# Swapping side chains on a minibinder against YpdB

The starting design is a 63-residue minibinder with two helices, and it has no reliable position on its target, the response regulatory protein YpdB from Pseudomonadota. Every structure and every gain, loss or tie below is a computational estimate, not a measurement.

Target: MEAFELEAFDYILKPYQESRIINMLQKLTGAWQQQQQVSAGTGAAANPARENDTINLVKDERIIVTSIHDIYYAEAHEKMTFVYTRKESFVMPMNITEFCNKLPPAHFFRCHRSYCVNLNKIREIEPWFNNTYILRLRDLEFQVPVSRSKVKEFRQLMHL

Starting binder: SEVLERFKRRLAPANAVLAAFIRRNVPDPEARERALEALDDASYEVYRRFKERLSRLERLLGQ

The two are predicted to dock like this:
Amino acid sequence: MEAFELEAFDYILKPYQESRIINMLQKLTGAWQQQQQVSAGTGAAANPARENDTINLVKDERIIVTSIHDIYYAEAHEKMTFVYTRKESFVMPMNITEFCNKLPPAHFFRCHRSYCVNLNKIREIEPWFNNTYILRLRDLEFQVPVSRSKVKEFRQLMHL
Amino acid sequence: SEVLERFKRRLAPANAVLAAFIRRNVPDPEARERALEALDDASYEVYRRFKERLSRLERLLGQ
């Protein structure tokens, strides 16, 4: 852990670079990991869904009329949004901001720049580093982070 | 799961050291908050990758 603490400091003193911070944490924990780069871009927004409890999701070039109550979370992936139900995933040709805006704000929360979560699917709110949270969902193993910038709003929303 | 908890315990002090370094050495409040958020995101990514690899290993051993 001690050999190149000085080199890690140099990277922190510049504008931060996420890949370098990841490398430093991996060295400190002894973990070894490959990372993938992101691509940028944004698609045009679609009209919001007006139906009470349904939203049109895309899978394999088909449109699947889906109950919003079946959606557990959405994840940003480049210019697209991956949407997860209990059994399957969908790939939407829009960014996560556009997708999250199609969902009723009473039930869905943008908890992280990369995630939007269904509040009714949260089973457990686990304290995480630096006064943030990780969300454990019902029925799924995936855990969803609440970013530092969203913690205050999340705490108010969940009465924490 | 006990392995995962041990990993979290080792990750937490590493995160804290880097967070303390950022607070001492980044005087601009806006840049400091951006750096702390990047650190938190990186810490989550390290944890998630470890959890995924551990789950894959457990499935192989459980078969």

Each mutant is built on the baseline, the best design so far, and compared with it. Swaps are always in the binder.

## 1. L11->N/F21->V/R49->S

This mutant is predicted to weaken binding. It shrinks or polarizes two hydrophobic side chains on helix 1 and removes a charge from helix 2. Neither version docks convincingly, so contacts cannot explain the loss.

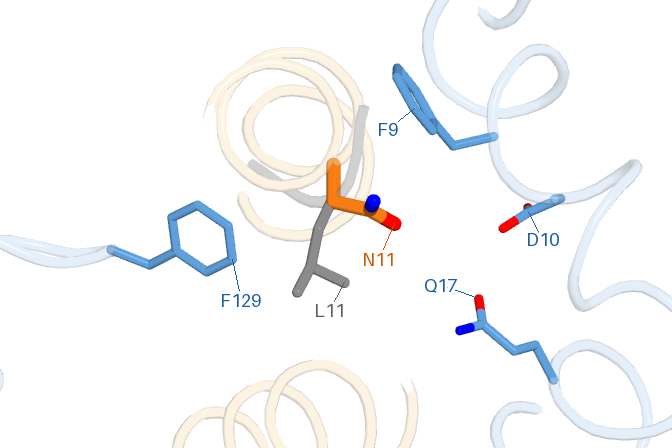
L11->N near target F9, D10 and F129, with the old binder overlaid on the new pose (old side chain gray, new orange, target blue). Throughout, dashed lines are the polar contacts of just the one model drawn; the text goes by what most predictions agree on, which may be fewer bonds.

## 2. E37->Y/A38->T/Y47->F

The predicted effect is unfavorable. Helix 2 trades an acid for an aromatic ring, gains a branched threonine and loses the tyrosine hydroxyl at 47, but its placement stays uncertain.

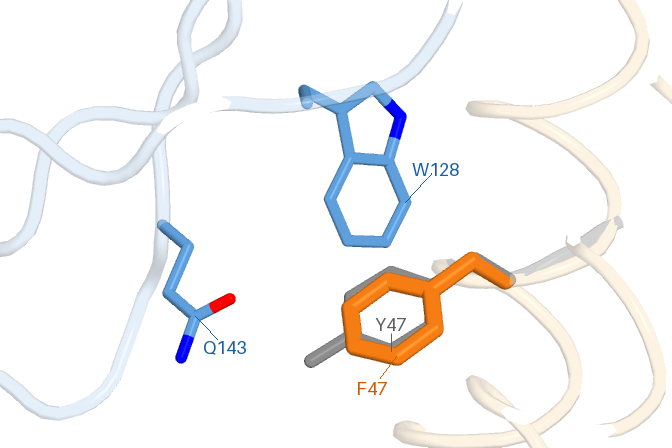
Y47->F near target W128 and Q143, with the old binder overlaid on the new pose.

## 3. F7->A/A38->S/Y47->K

The computed verdict is reduced binding. Each helix gives up an aromatic ring, possibly useful packing surface, though there is no trustworthy pose to check that against.

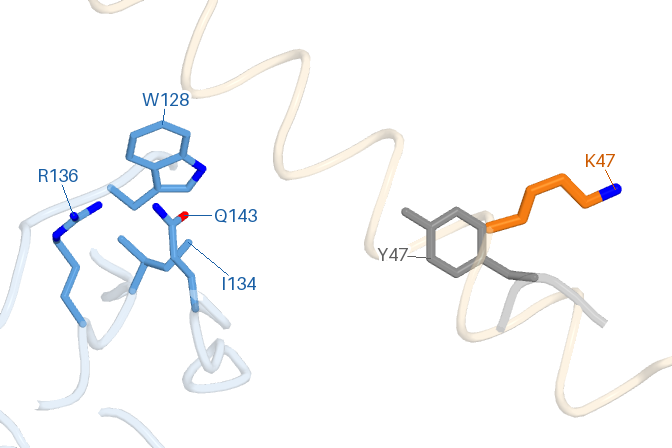
Y47->K near target W128, I134, R136 and Q143.

## 4. F7->Q/E33->R

This pair has a roughly neutral influence on predicted binding. A polar group on helix 1 and a charge reversal on helix 2 leave the binder unsettled, so the tie says little about either position.

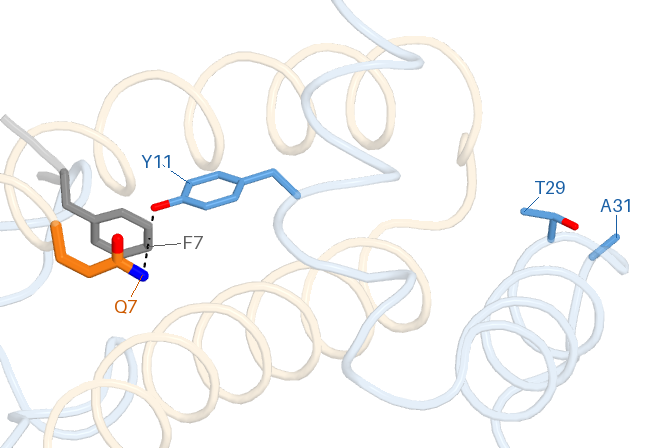
F7->Q near target Y11, T29 and A31.

## 5. L39->W/A42->T

Modelled binding is likely about equal to the baseline's. The added bulk on helix 2 produces no dependable interface, and the starting design stays.

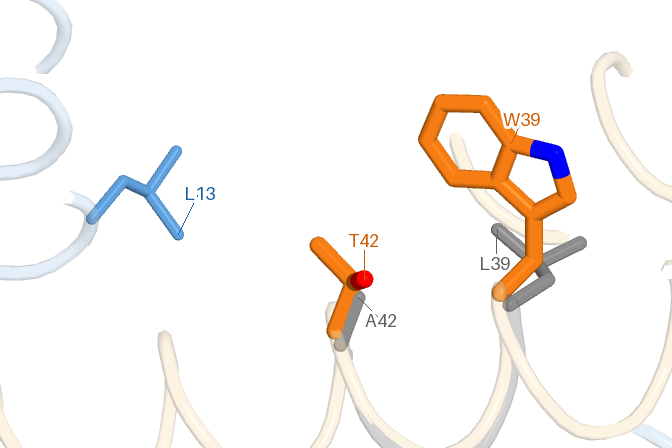
L39->W/A42->T near target L13, with the old binder overlaid on the new pose.

## 6. F21->L/E37->K/A42->L

Introduced together, these swaps impair predicted binding. They remove a ring from helix 1, and reverse a charge and enlarge an alanine on helix 2. The docking is again too uncertain to say why that hurts.

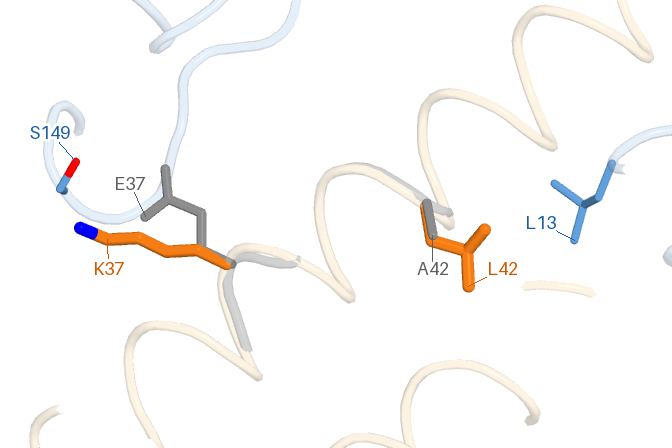
E37->K/A42->L near target L13 and S149, with the old binder overlaid on the new pose.

## 7. A12->E/E45->M/V46->I

This mutant is predicted to strengthen binding and becomes the baseline. There is now a pose to read, with binder E12 on helix 1 resting against target F129. M45 and I46 on helix 2 hold no lasting contact, so they may act indirectly, and no single swap can take the credit.

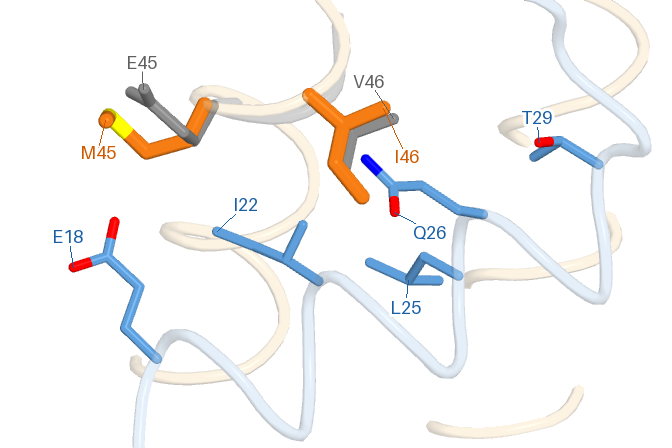
E45->M/V46->I with target E18, I22, L25, Q26 and T29.

## 8. E37->Q/S43->I

The predicted effect is favorable, and both swaps are kept. Binder E37 hydrogen-bonds to target S147, whereas Q37 only grazes that area. Position 43 lies against target F129 either way, but isoleucine plausibly suits an aromatic face better than serine does.

The binder also shifts: its F50 gains packing on target F9 and I12, while its E33 loses a salt bridge to target R148.

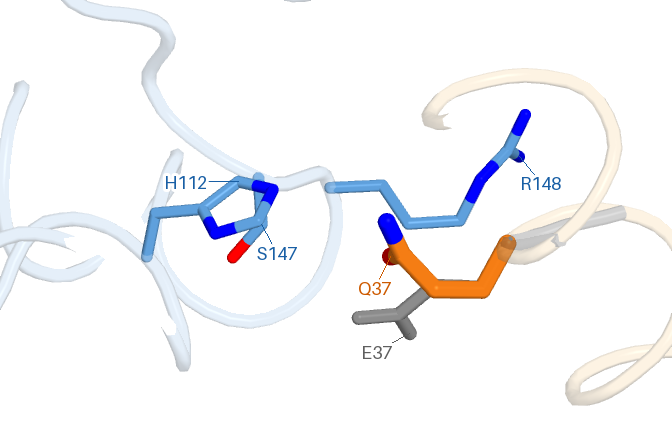
E37->Q near target H112, S147 and R148, with the old binder overlaid on the new pose.

## 9. L18->R/L36->M

The computed verdict is improved binding, giving a new baseline. Binder L18 has no steady partner, but the longer R18 reaches target I21. Where L36 just brushes target R148, flexible M36 packs against it and N130.

The pose moves too. Target R148 exchanges its salt bridge to binder D40 for one to E33 and is no longer crowded by binder R23, probably easing repulsion.

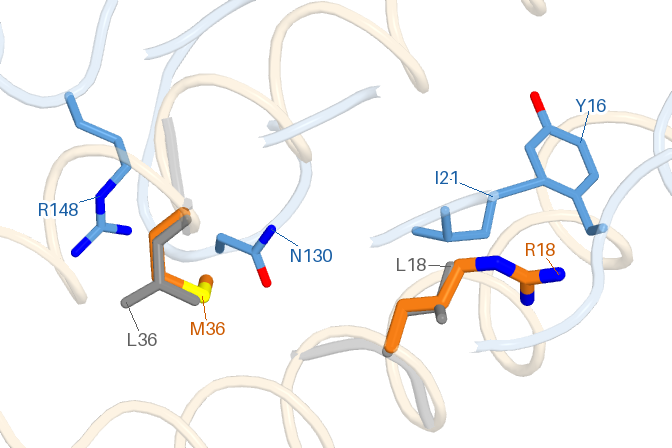
L18->R/L36->M with target Y16, I21, N130 and R148, with the old binder overlaid on the new pose.

## 10. L57->I

This swap has little influence on predicted binding and is not kept. Unlike leucine, I57 near the end of helix 2 packs on target F4, and binder R34 picks up target W32. Extra contacts need not mean a better design.

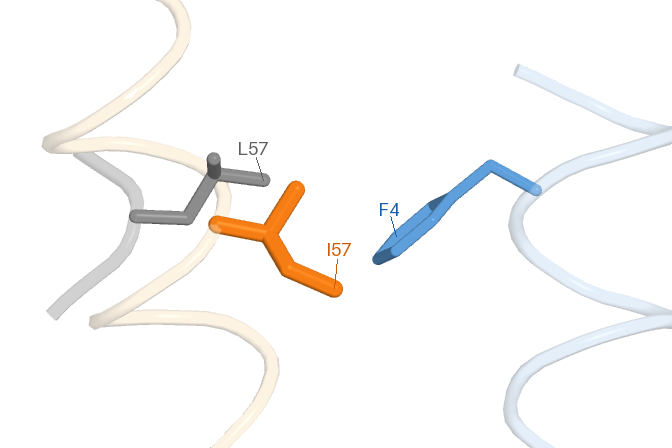
L57->I beside target F4.

## 11. D40->N

Modelled binding is likely better than the baseline's, so N40 stays. Binder D40 hydrogen-bonds to target N130 and leans on R148. Asparagine keeps the N130 bond and adds bonds to target T132 and the F129 backbone.

The amide is about the same size as the carboxylate but can donate hydrogen bonds as well as accept them, which probably explains the gain.

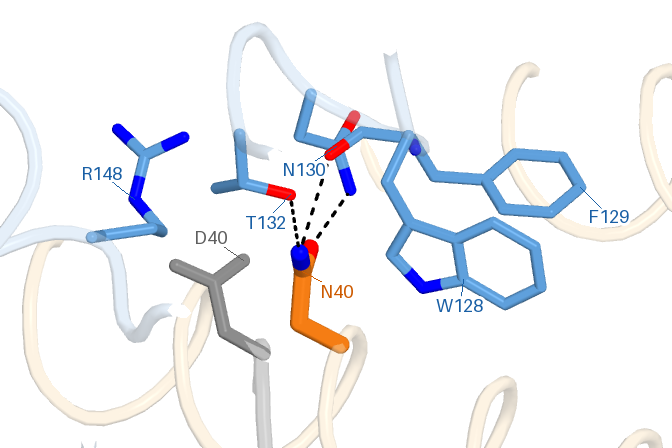
D40->N among target W128, F129, N130, T132 and R148.

## 12. L11->V/V17->E/F21->W

These helix 1 swaps improve predicted binding and are carried forward. V11 packs on target F129 as leucine does, while positions 17 and 21 have no stable target contact before or after.

The benefit may come from a shift in pose, which brings binder L4 onto target E126 and W128, and binder F7 onto W128. The costs include the salt bridge from binder K8 to target E126.

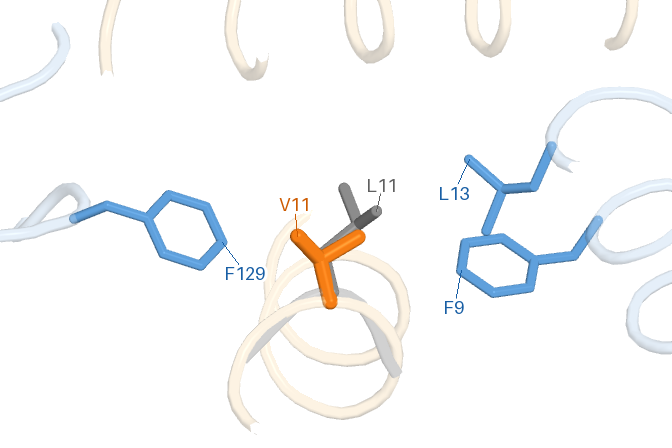
L11->V near target F9, L13 and F129, with the old binder overlaid on the new pose.

## 13. Q37->W/D41->S/I43->V

This mutant is predicted to weaken binding sharply, and it no longer docks reliably. In the baseline, binder Q37 hydrogen-bonds to the target R148 backbone, D41 engages target H112 and R113, and I43 packs on target W128 and F129. A bulky ring, a lost charge and a shorter hydrophobe could each contribute.

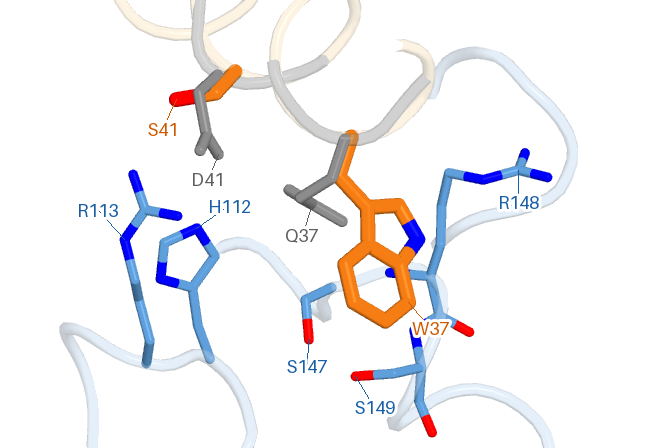
Q37->W/D41->S near target H112, R113, S147 and R148, with the mutant overlaid on the earlier pose.

## 14. F7->M

The predicted effect is strongly unfavorable. Methionine still touches target W128 and F129 and even adds F9. Elsewhere, however, binder L4 leaves target E126, binder I43 leaves W128, and binder K51 loses its bond to target Q143. In this pose, a rigid ring may seat the helices in a way a flexible chain cannot.

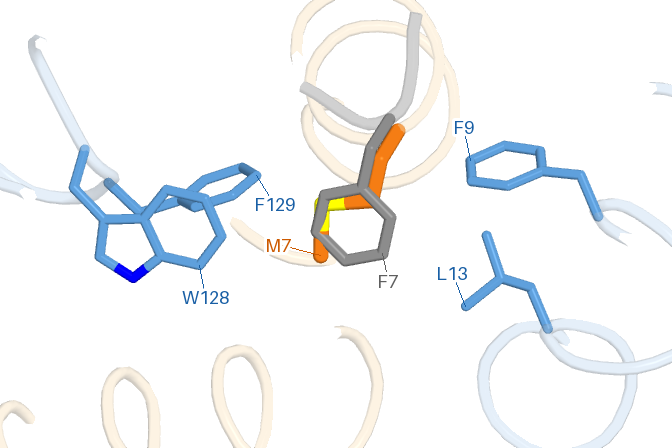
F7->M among target F9, L13, W128 and F129.

## 15. A19->T/N40->H

The computed verdict is reduced binding. Position 19 only skims target N130 in either form. H40 keeps the bond to target T132 and reaches the V146 backbone, but gives up N130 and the F129 backbone. Binder I43 and Y44 also come off target W128, suggesting the ring is too bulky here.

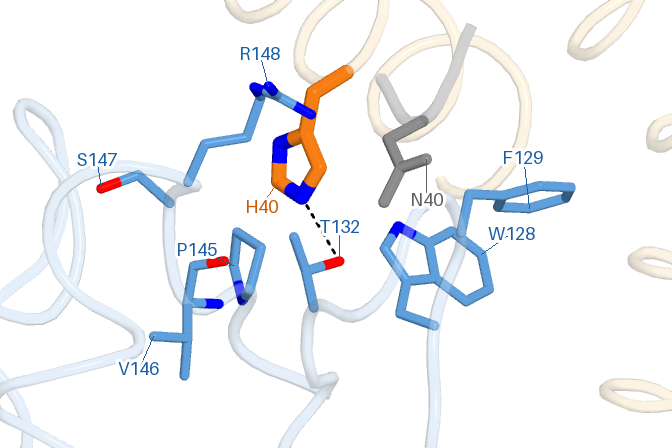
N40->H among target W128, F129, T132, V146 and R148.

## 16. R10->M/E12->G/D41->E

This combination disfavors binding in the model. Binder R10's salt bridge to target D10 gives way to M10 packing on target F9. The longer E41 still bonds to target H112 but loses the R113 salt bridge. Position 12 hardly touches the target, though glycine may loosen the helix. The lost charge pairs are plausible causes.

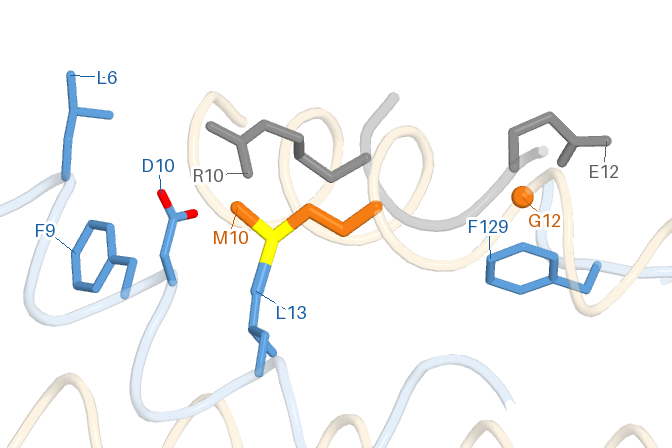
R10->M/E12->G near target F9, D10, L13 and F129.

## 17. Q37->H/Y47->V

Modelled binding is likely far worse than the baseline's. H37 packs on target R148 without glutamine's backbone hydrogen bond. Binder Y47 spans target W128, I134 and Q143 and hydrogen-bonds to Q143, whereas little V47 reaches only W128. The pose shifts as well, pulling binder L4 and F7 off that tryptophan.

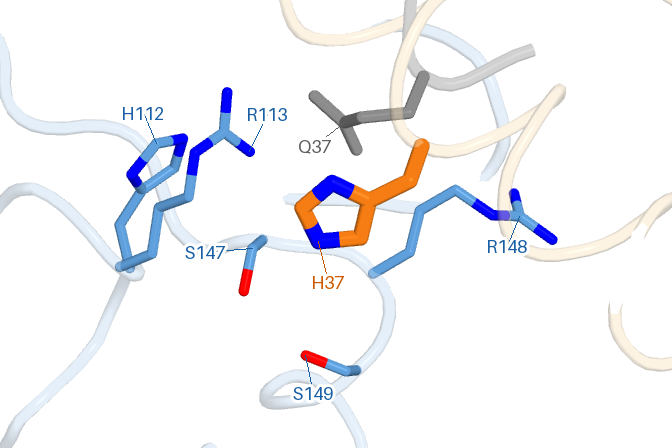
Q37->H near target H112, R113, S147 and R148.

## 18. R10->L/N40->Q

These swaps impair predicted binding. L10 packs on target F9 and L13 at the price of the salt bridge to target D10. Q40 retains only the bond to target T132, and binder I43 and Y44 again lose target W128. As with histidine, a side chain larger than asparagine seems to fit poorly.

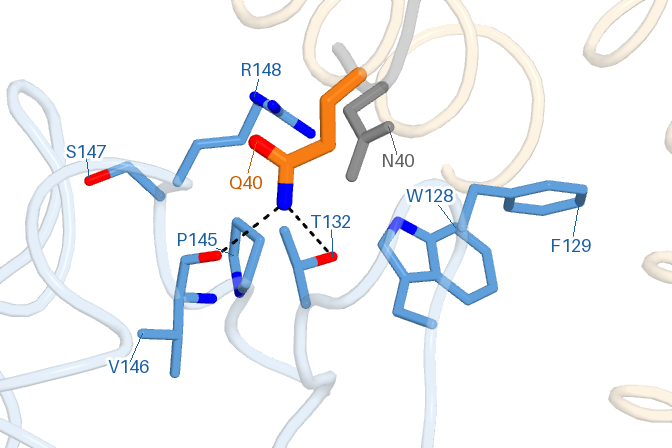
N40->Q among target W128, F129, T132 and R148.

## What this target wants

The best design is mutant 12, which carries the swaps from mutants 7, 8, 9 and 11 as well as its own. It has a confidently modelled interface and is predicted to bind far better than the start.

Final binder: SEVLERFKRRVEPANAERAAWIRRNVPDPEARERAMQALNDAIYMIYRRFKERLSRLERLLGQ

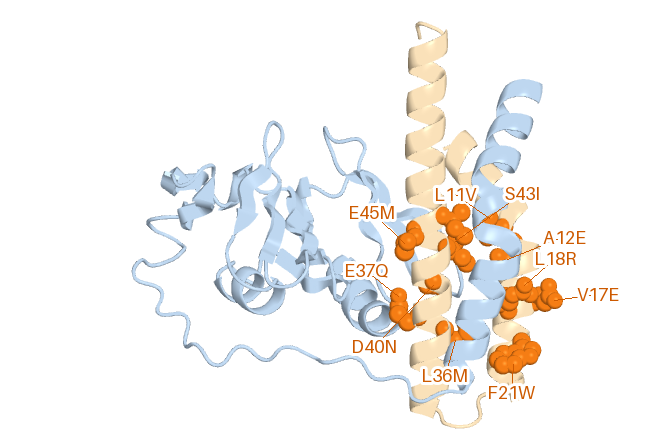
The final complex, with the target pale blue, the binder pale orange and side chains that differ from the start as orange spheres.

The predictions favor covering target W128 and F129 from both helices, using aromatic rings at binder 7, 44 and 47 and aliphatic side chains at 4, 11 and 43. Binder F50 extends the packing to target F9 and I12.

Beside that patch, they favor precise polar partners: a short amide at binder 40 for target N130, T132 and the F129 backbone, and glutamine at 37 for the target R148 backbone. The model also pairs binder R10 with target D10, binder E33 with target R148, binder D41 with target R113, and binder R48 with target E75.

The predictions argue against replacing the ring at binder 7, enlarging 40, putting a ring at 37, shrinking 47, or trading the salt bridge at 10 for hydrophobic contact. Of these, only F7->M is tested alone, so the rest are inferences from combined swaps.